Designing a minibinder against acyl-coenzyme A thioesterase PaaI

The target was the acyl-coenzyme A thioesterase PaaI from Rhodobacterales.

Target sequence: MQDLNPEIAQYIHGDYQTQNLLKSFSAKMTKLSLGHVEIEAPIAETILNQHGFAHAGFGFSLADTAAGYAAITYLPLGHNILTVESKINYLAPAKGDTLCAVGRVIRPGRRLSVVVVDLFAITEKTQQKIAILQTTMMPVAPEEAQGARSF

Starting binder sequence: MIIQIHKMFLPDDFFEDDEDLEDLKEDMAEAFFEYAKELFDDDDDDGDNITVTVEYKDNILTVTIIKHD

Backbone model:
């Protein structure tokens, strides 16, 4: 079992600070380890849909970001990823105080990595899984990644 | 019975040889099997009712997940 490379951890923390969309959601990365990233954000009025639930796109943005950083933890410094495909299944209404995206690399494959993200709506008393995202990502070398960051 | 299909377009020359392709197909089948177990959340099964197949043709990798009754 490997630990996360400290240089990669430092890179991810620095890179996360440039994620303006996540900043606008007051989203925080609450866990970073090898193949595992968690991001939490409050369910504020500004991201509610017409029914009073968190917008589906808000949840997806947290999950997608958690998946991207989780995949990067397995890559050499300077490598990036490109998303090949993603599928999200919405399982329950997103109502609560906080959304939490828990991204885990299922398979850090040589050519393609598969990441799964569980999305939870959290209250003082409950934690409800409201979606699951699967995403397949292709590692890219620094030369190919120049100007092509996709998350 | 539930069926999910994932199609991925891969660039030309993505694989070095046939062994590379077969290794990827195994990796993808294992990964999507784990994903399917989480998606369907069946505590009583080790995924005995889940089948995953992987095919590659014409630059398209197709992963098919079948959950049997």
């Amino acid at each position: 079992m490997q630990d996360l490379n400290p240089e990669i951890a430092q890179y991810i923390h620095g890179d996360y600070q440039t994620q303006n969309l996540l900043k606008s959601f007051s989203a925080k990365m609450t866990k970073l380890s090898l193949g595992h990233v968690e991001i939490e954000a409050p369910i504020a009025e500004t991201i509610l849909n017409q029914h009073g639930f968190a917008h589906a796109g808000f949840g997806f943005s947290l999950a997608d970001t958690a998946a991207g950083y989780a995949a990067i933890t397995y890559l050499p410094l300077g490598h990036n990823i490109l998303t090949v495909e993603s599928k999200i299944n919405y399982l329950a209404p997103a109502k609560g105080d906080t959304l939490c995206a828990v991204g885990r690399v299922i398979r850090p494959g040589r050519r393609l990595s598969v990441v799964v993200v569980d999305l939870f709506a959290i209250t003082e008393k409950t934690q409800q899984k409201i979606a699951i995202l699967q995403t397949t990502m292709m590692p890219v070398a620094p030369e190919e990644a120049q100007g092509a960051r996709s998350f | 019975m539930i069926i999910q299909i994932h199609k991925m377009f891969l660039p030309d020359d993505f694989f070095e040889d046939d062994e590379d392709l077969e290794d990827l197909k195994e990796d993808m089948a294992e990964a999507f099997f784990e994903y399917a177990k989480e998606l369907f959340d069946d505590d009583d099964d080790d995924g005995d009712n889940i089948t995953v197949t992987v095919e590659y043709k014409d630059n398209i990798l197709t992963v098919t997940i079948i959950k049997h009754d």

All structures and binding effects described here were predicted by computer, and none was measured in the laboratory.

The first candidate, Asp20Tyr in the binder's helix, ranked about level with the starting sequence. Asp20 had formed a salt bridge with Arg111 in a target loop, and tyrosine lay against that arginine instead. One kind of contact may have compensated for the other. The substitution was not kept.

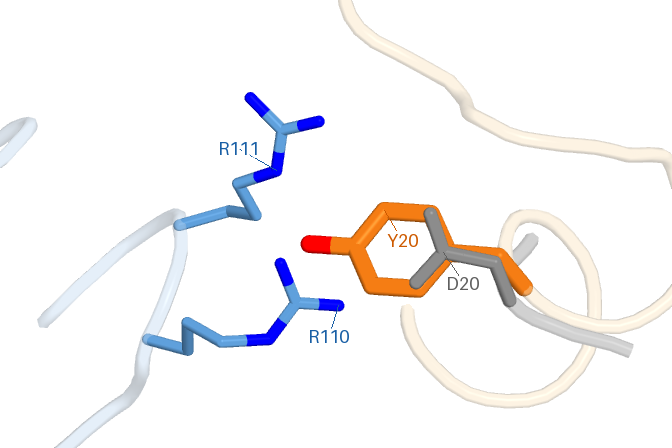
Asp20Tyr near target Arg110 and Arg111, with the old side chain gray, the new one orange and target residues blue. Throughout, dashed lines are the polar contacts of just the one model drawn; the description keeps to bonds found in a majority of the models.

Ile5Arg/Phe14Tyr/Glu16Gly/Asp20Tyr was strongly disfavored by the calculation. In a binder loop, Phe14 had nestled against target Arg111, Leu112 and Met138. Tyrosine kept Met138 and made a backbone hydrogen bond to Arg111, but lost Leu112. Positions 5 and 16 gave up only marginal contacts. Since Asp20Tyr alone had been neutral, the other substitutions were the likelier cause, perhaps through placing a hydroxyl on a largely nonpolar patch.

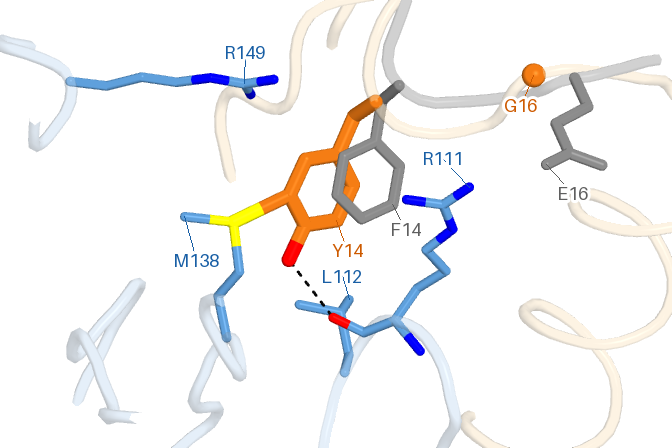
Phe14Tyr and Glu16Gly with target Arg111, Leu112, Met138 and Arg149.

Tyr35Trp/Asp41Gly was expected to be a weaker binder than the parent sequence. From the helix, Tyr35 had covered Val116, Ile132 and Gln134 on the target's strands. Tryptophan traded Ile132 for Ile106, while binder Gln4 and His6 stopped resting on target Lys87 and binder Leu10 left target Leu112. Position 41 was off the interface, so the larger ring may have shifted the binder, though it was not tested alone.

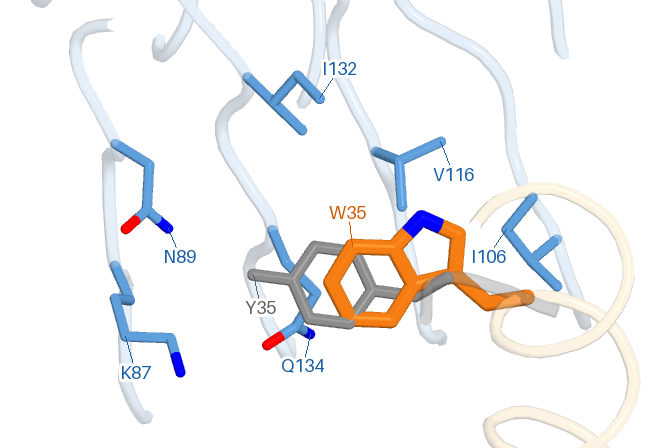
Tyr35Trp among target Lys87, Asn89, Ile106, Val116, Ile132 and Gln134.

Tyr35His ranked far lower, and the calculation could not place this candidate reliably on the target. Histidine is smaller and more polar than tyrosine, and probably could not replace its cover of target Val116 and Ile132. As a single substitution, it pointed to Tyr35 as an anchor.

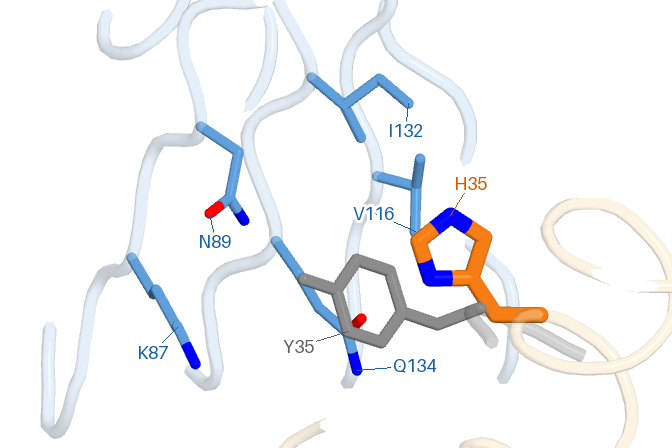
Tyr35His with target Lys87, Asn89, Val116, Ile132 and Gln134.

Ala31Gly was predicted to be helpful and was adopted into the parent sequence. The alanine methyl had pressed against target Arg107 and Val114, whereas glycine only grazed these and Ile106. Less contact does not obviously explain a gain, but removing the methyl may have let the helix settle more comfortably against the target's strands.

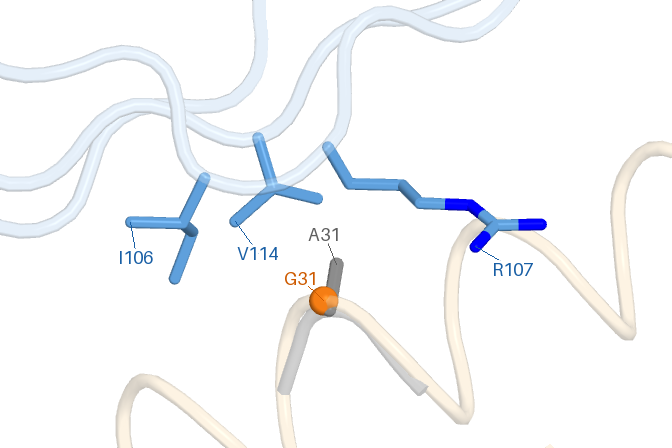
Ala31Gly facing target Ile106, Arg107 and Val114.

Gln4Glu, in the binder's first strand, was predicted to be harmless. Glutamate retained glutamine's contact with target Lys87 and its hydrogen bond to Asn89, and added a salt bridge to the lysine. The new pair brought no clear benefit, possibly because water competes well for exposed charges. The parent sequence stayed as it was.

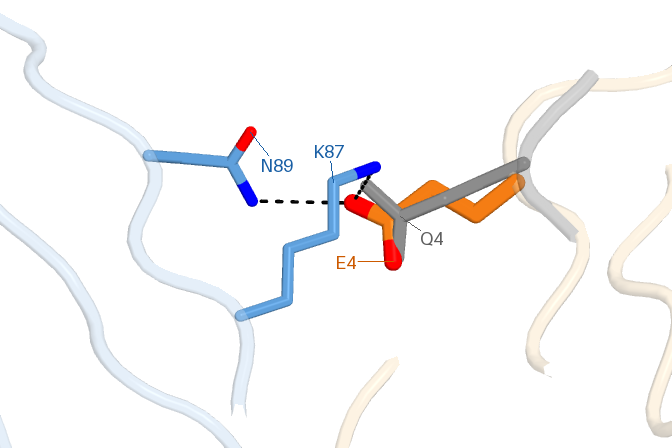
Gln4Glu beside target Lys87 and Asn89.

Gln4Glu/Leu24Val ranked higher and became the parent sequence. Glu4 again paired with target Lys87. In the helix, Leu24 had leaned on target Leu112, and the shorter valine met Arg111 instead. Binder His6 gained contact with target Glu85, while binder Leu10 lost Leu112. Because Gln4Glu alone had been neutral, the gain probably came from valine, by itself or together with Glu4.

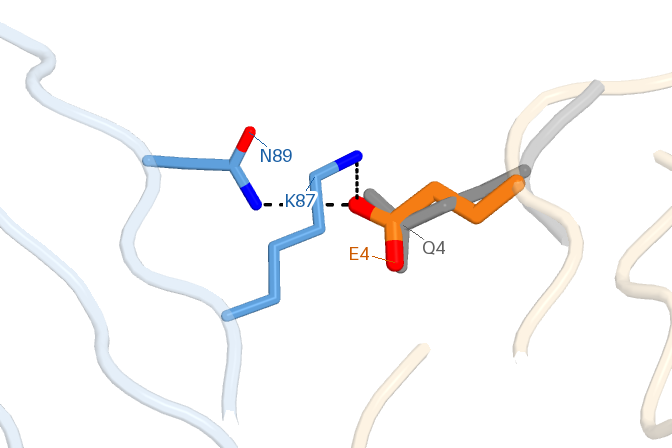
Gln4Glu, here in the double substitution, with target Lys87 and Asn89.

The calculation disfavored Glu16Arg/Glu38Asp/Leu39Met/Asp41Thr. Binder Glu16 had formed a salt bridge with target Arg110, and arginine put a positive charge near both Arg110 and Arg111. Asp38 preserved the bridge to target Arg104, Met39 sat more snugly against Asn89 and Ile132, and Thr41 stayed off the interface. The binder's first strand also lost hydrogen bonds to target Glu85 and Asn89. Charge repulsion was a plausible cause, but was not isolated.

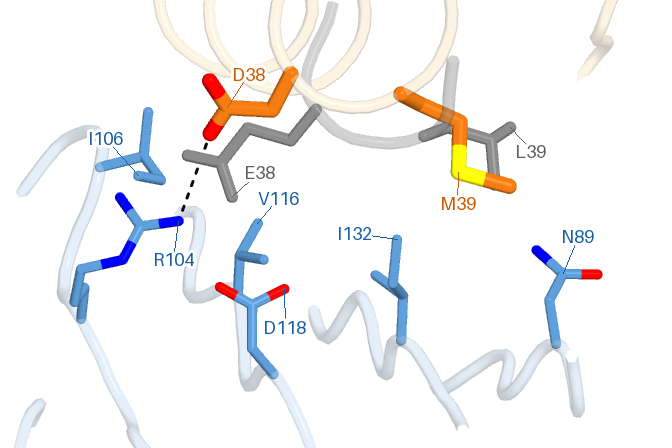
Glu38Asp and Leu39Met with target Asn89, Arg104, Ile106, Val116, Asp118 and Ile132.

Gly47Asp left the ranking essentially unchanged and was not retained. Neither residue at this binder loop position had any lasting contact with the target, so the added charge had no evident partner.

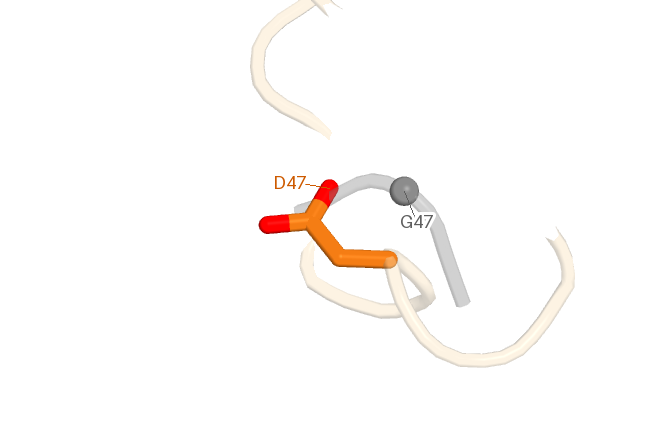
Gly47Asp, with no target residue close enough to be drawn.

Glu4Arg/Glu30Thr/Phe32Lys/Tyr35Leu was expected to be a much weaker binder. Arg4 replaced the salt bridge to target Lys87 with a like charge, while Thr30 still touched Arg107. Phe32 had lain over target Val114 and Gln134, and lysine instead made a salt bridge with Glu85 and a hydrogen bond with Thr136. Leu35 lost tyrosine's contact with target Ile132 and its hydrogen bond to Asn89. The new polar pairs apparently could not offset the repulsion and the loss of two aromatic rings.

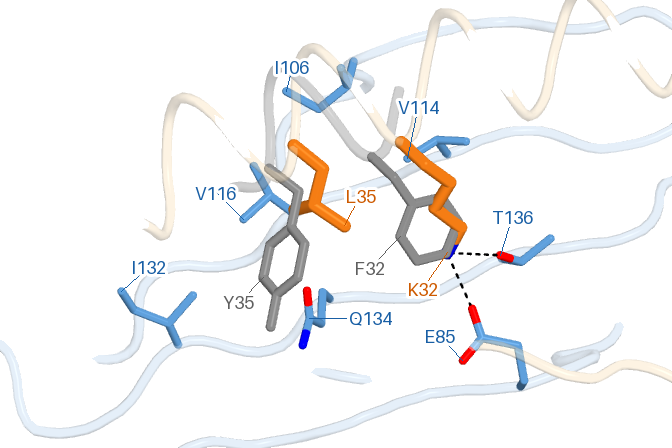
Tyr35Leu and Phe32Lys with target Glu85, Ile106, Val114, Val116, Ile132, Gln134 and Thr136.

Ile2Lys/Lys7Glu/Phe9Pro/Asp23Glu was favored by the calculation, and all four substitutions passed into the parent sequence. In the preceding parent, helix residue Asp23 had made no stable target contact, and the longer glutamate reached Arg110 to form a salt bridge. Lys2 and Glu7 stayed clear of the target, Pro9 just brushed its Val84, and binder Glu4 lost the hydrogen bond to target Asn89. The bridge was the most visible gain, although no single substitution could be credited.

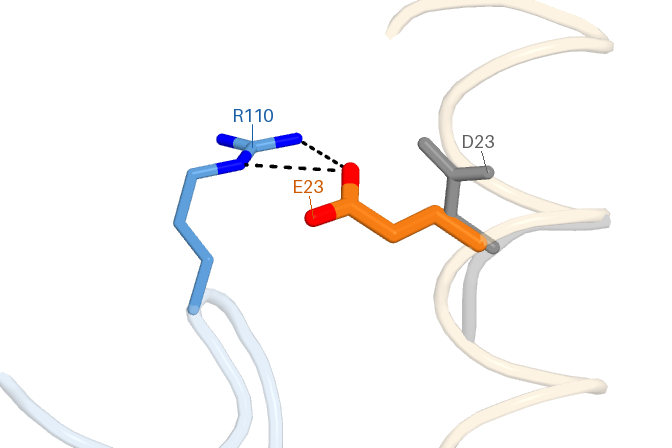
Asp23Glu beside target Arg110.

Glu4Gln/Glu7Arg/Ala36Gly/Asn49Asp ranked about the same as the parent sequence, which was retained. Gln4 exchanged the salt bridge with target Lys87 for a hydrogen bond to Asn89, consistent with the earlier equivalence of glutamine and glutamate here. Arg7 only skimmed target Glu85, and positions 36 and 49 remained off the interface.

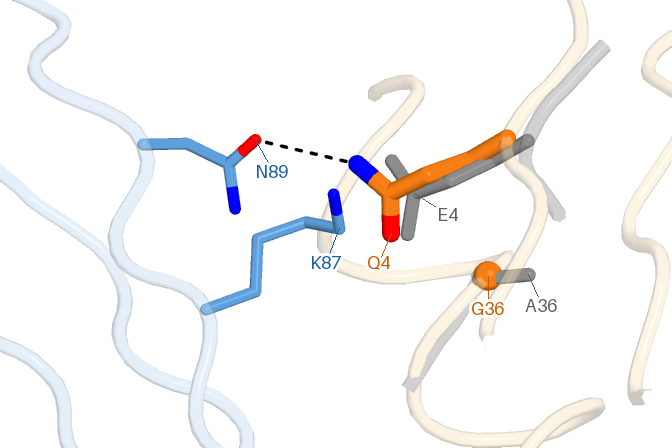
Glu4Gln and Ala36Gly, with target Lys87 and Asn89.

Asp20Tyr/Val24Glu/Gly31Leu/Tyr35Leu was predicted to be very harmful. Tyr20 gave up salt bridges to target Arg110 and Arg111, while Glu24 gained one with Arg107. Leu31 put bulk against target Ile106 and Val114, and Leu35 made only faint contacts where tyrosine had been well seated. Binder Asp27 and Met28 also stopped resting on target Arg107 and Val114, respectively. Leucine at 31 may have propped the helix away from the surface, which would fit the earlier preference for glycine.

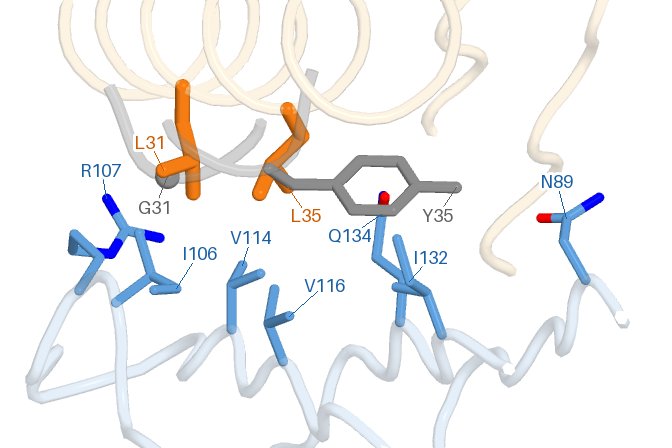
Tyr35Leu and Gly31Leu with target Asn89, Ile106, Arg107, Val114, Val116, Ile132 and Gln134.

Phe14Arg/Gly31Met/Glu38Arg/Leu61Tyr ranked far lower and yielded no trustworthy model of the complex. In the parent sequence, Phe14 had lain by target Arg111, Gly31 close to Val114, and Glu38 in a salt bridge with Arg104, while Leu61 had only grazed Leu112. Two new arginines near target arginines and a long side chain at 31 were all plausible liabilities, but their effects could not be separated.

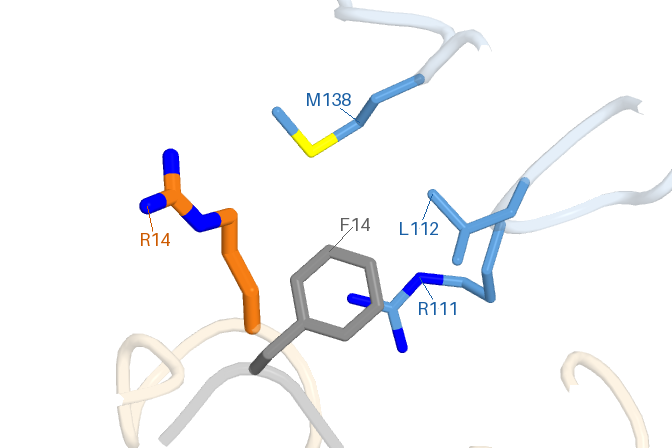
Phe14Arg, laid onto the parent's pose, with target Arg111, Leu112 and Met138.

The calculation strongly disfavored Met8Glu/Phe14Gln. From the binder's first strand, Met8 had spanned target Val84, Glu85 and Thr136. Glutamate hydrogen-bonded to Thr136, but lost Val84 and brought a negative charge close to Glu85. Gln14 kept the backbone hydrogen bond to target Arg111 and the contact with Met138, but no longer lay against Arg111 or Leu112. Both substitutions removed hydrophobic surface, a likely reason for the drop.

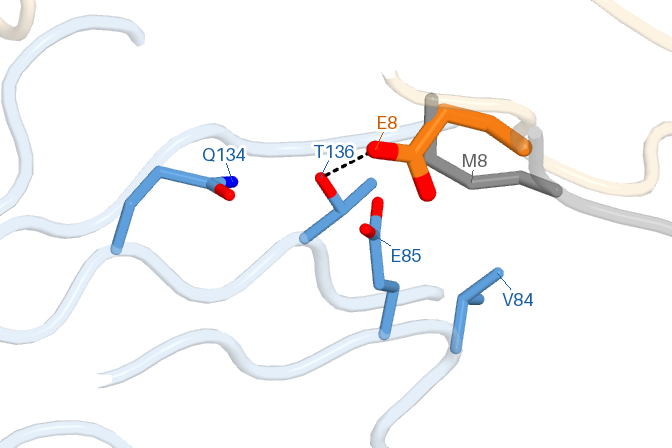
Met8Glu with target Val84, Glu85, Gln134 and Thr136.

Glu4Lys/Met8Ala/Glu34Gln/Tyr35Trp was expected to bind far more weakly. Lys4 lost hold of target Lys87, Ala8 hardly reached Val84 and Glu85, and binder His6 lost its hydrogen bond to Glu85. Gln34 moved closer to target Ile106. Trp35 covered the same three target residues as tyrosine, but lacked the hydrogen bond to Asn89. The losses clustered along the binder's first strand, suggesting that this edge of the interface had loosened.

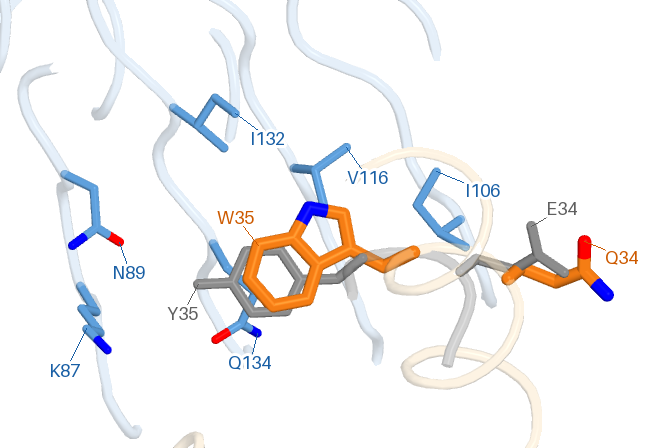
Tyr35Trp and Glu34Gln with target Lys87, Asn89, Ile106, Val116, Ile132 and Gln134.

Phe14Tyr/Phe15Leu/Glu23Phe/Glu30Asp ranked far below the parent sequence, and its placement on the target was too uncertain to read contacts from. It removed the acid paired with target Arg110, shortened the one paired with Arg107, and altered both loop phenylalanines near Arg111. Like every other candidate that replaced Phe14, it fared badly, although that position was never changed alone.

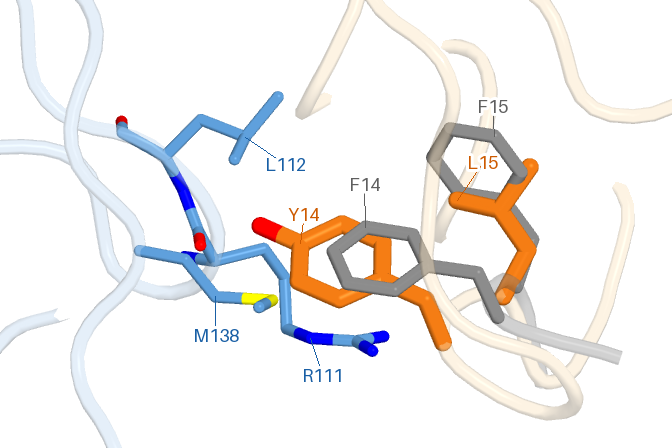
Phe14Tyr and Phe15Leu, laid onto the parent's pose, with target Arg111, Leu112 and Met138.

Glu4Met/Leu10Ile/Glu23Gln/Asp27Glu was predicted to be highly harmful. Met4 lost the salt bridge to target Lys87, Gln23 lost the one to Arg110, and Glu27 still touched Arg107 without pairing with its charge. Ile10 also made less contact with target Leu112 than leucine had. Binder Glu16 picked up a bridge to Arg110, but the combined losses apparently outweighed it.

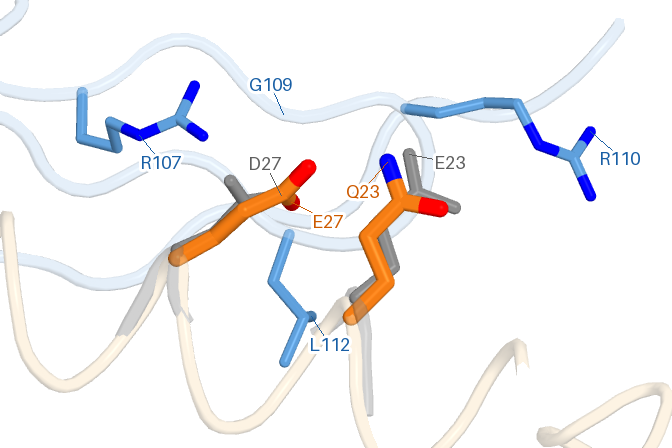
Asp27Glu and Glu23Gln with target Arg107, Gly109, Arg110 and Leu112.

Phe15Ile was predicted to be harmless, with no clear gain, and was not adopted. Binder Phe15 had only brushed target Arg111, and isoleucine had no persistent contact. The ring at this loop position therefore seemed dispensable.

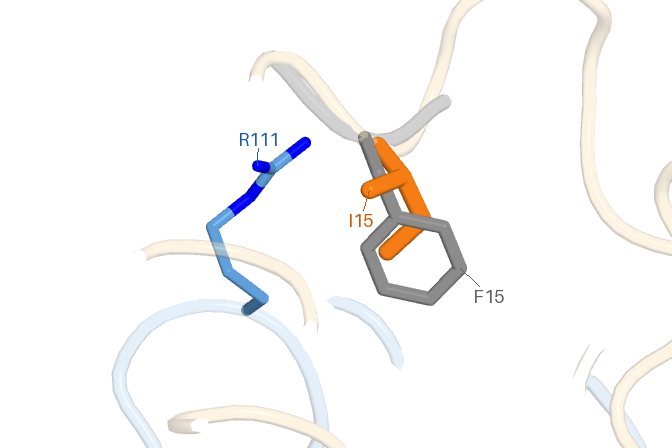
Phe15Ile near target Arg111.

The best design carried Ile2Lys/Gln4Glu/Lys7Glu/Phe9Pro/Asp23Glu/Leu24Val/Ala31Gly. It ranked far higher than the starting sequence, and its interface was predicted with confidence.

Final binder sequence: MKIEIHEMPLPDDFFEDDEDLEEVKEDMAEGFFEYAKELFDDDDDDGDNITVTVEYKDNILTVTIIKHD

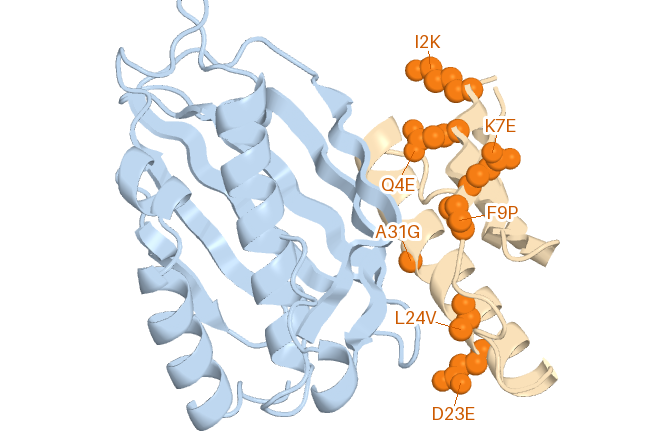
The final complex, with the target pale blue, the binder pale orange and side chains that differ from the start as orange spheres.

Overall, the predictions favored a binder that covered the nonpolar patches on the target's strands and adjoining loop. The clearest requirement was binder Tyr35, lying over target Val116, Ile132 and Gln134 and hydrogen-bonding to Asn89. Every candidate with histidine, leucine or tryptophan there ranked lower. Evidence from combined substitutions also supported keeping Phe14 against target Leu112 and Met138, Met8 against Val84 and Thr136, and Phe32 against Val114. Binder Leu10 and Met28 added contact with target Leu112. Small side chains suited two helix positions, with glycine favored at 31 and valine probably helpful at 24.

Around these residues, the predictions favored acids facing the target's basic side chains: binder Asp20 and Glu23 at Arg110 and Arg111, Asp27 and Glu30 at Arg107, and Glu38 at Arg104. Individual salt bridges could be expendable, since Asp20Tyr was neutral in the starting sequence and glutamine served as well as glutamate at binder position 4, beside target Lys87 and His6's partner, target Glu85. The features to avoid, mostly inferred from combined substitutions, were positive charge at binder positions 4, 14, 16 and 38, bulk at 31, and polar or undersized replacements for the hydrophobic residues at 8, 14, 32 and 35.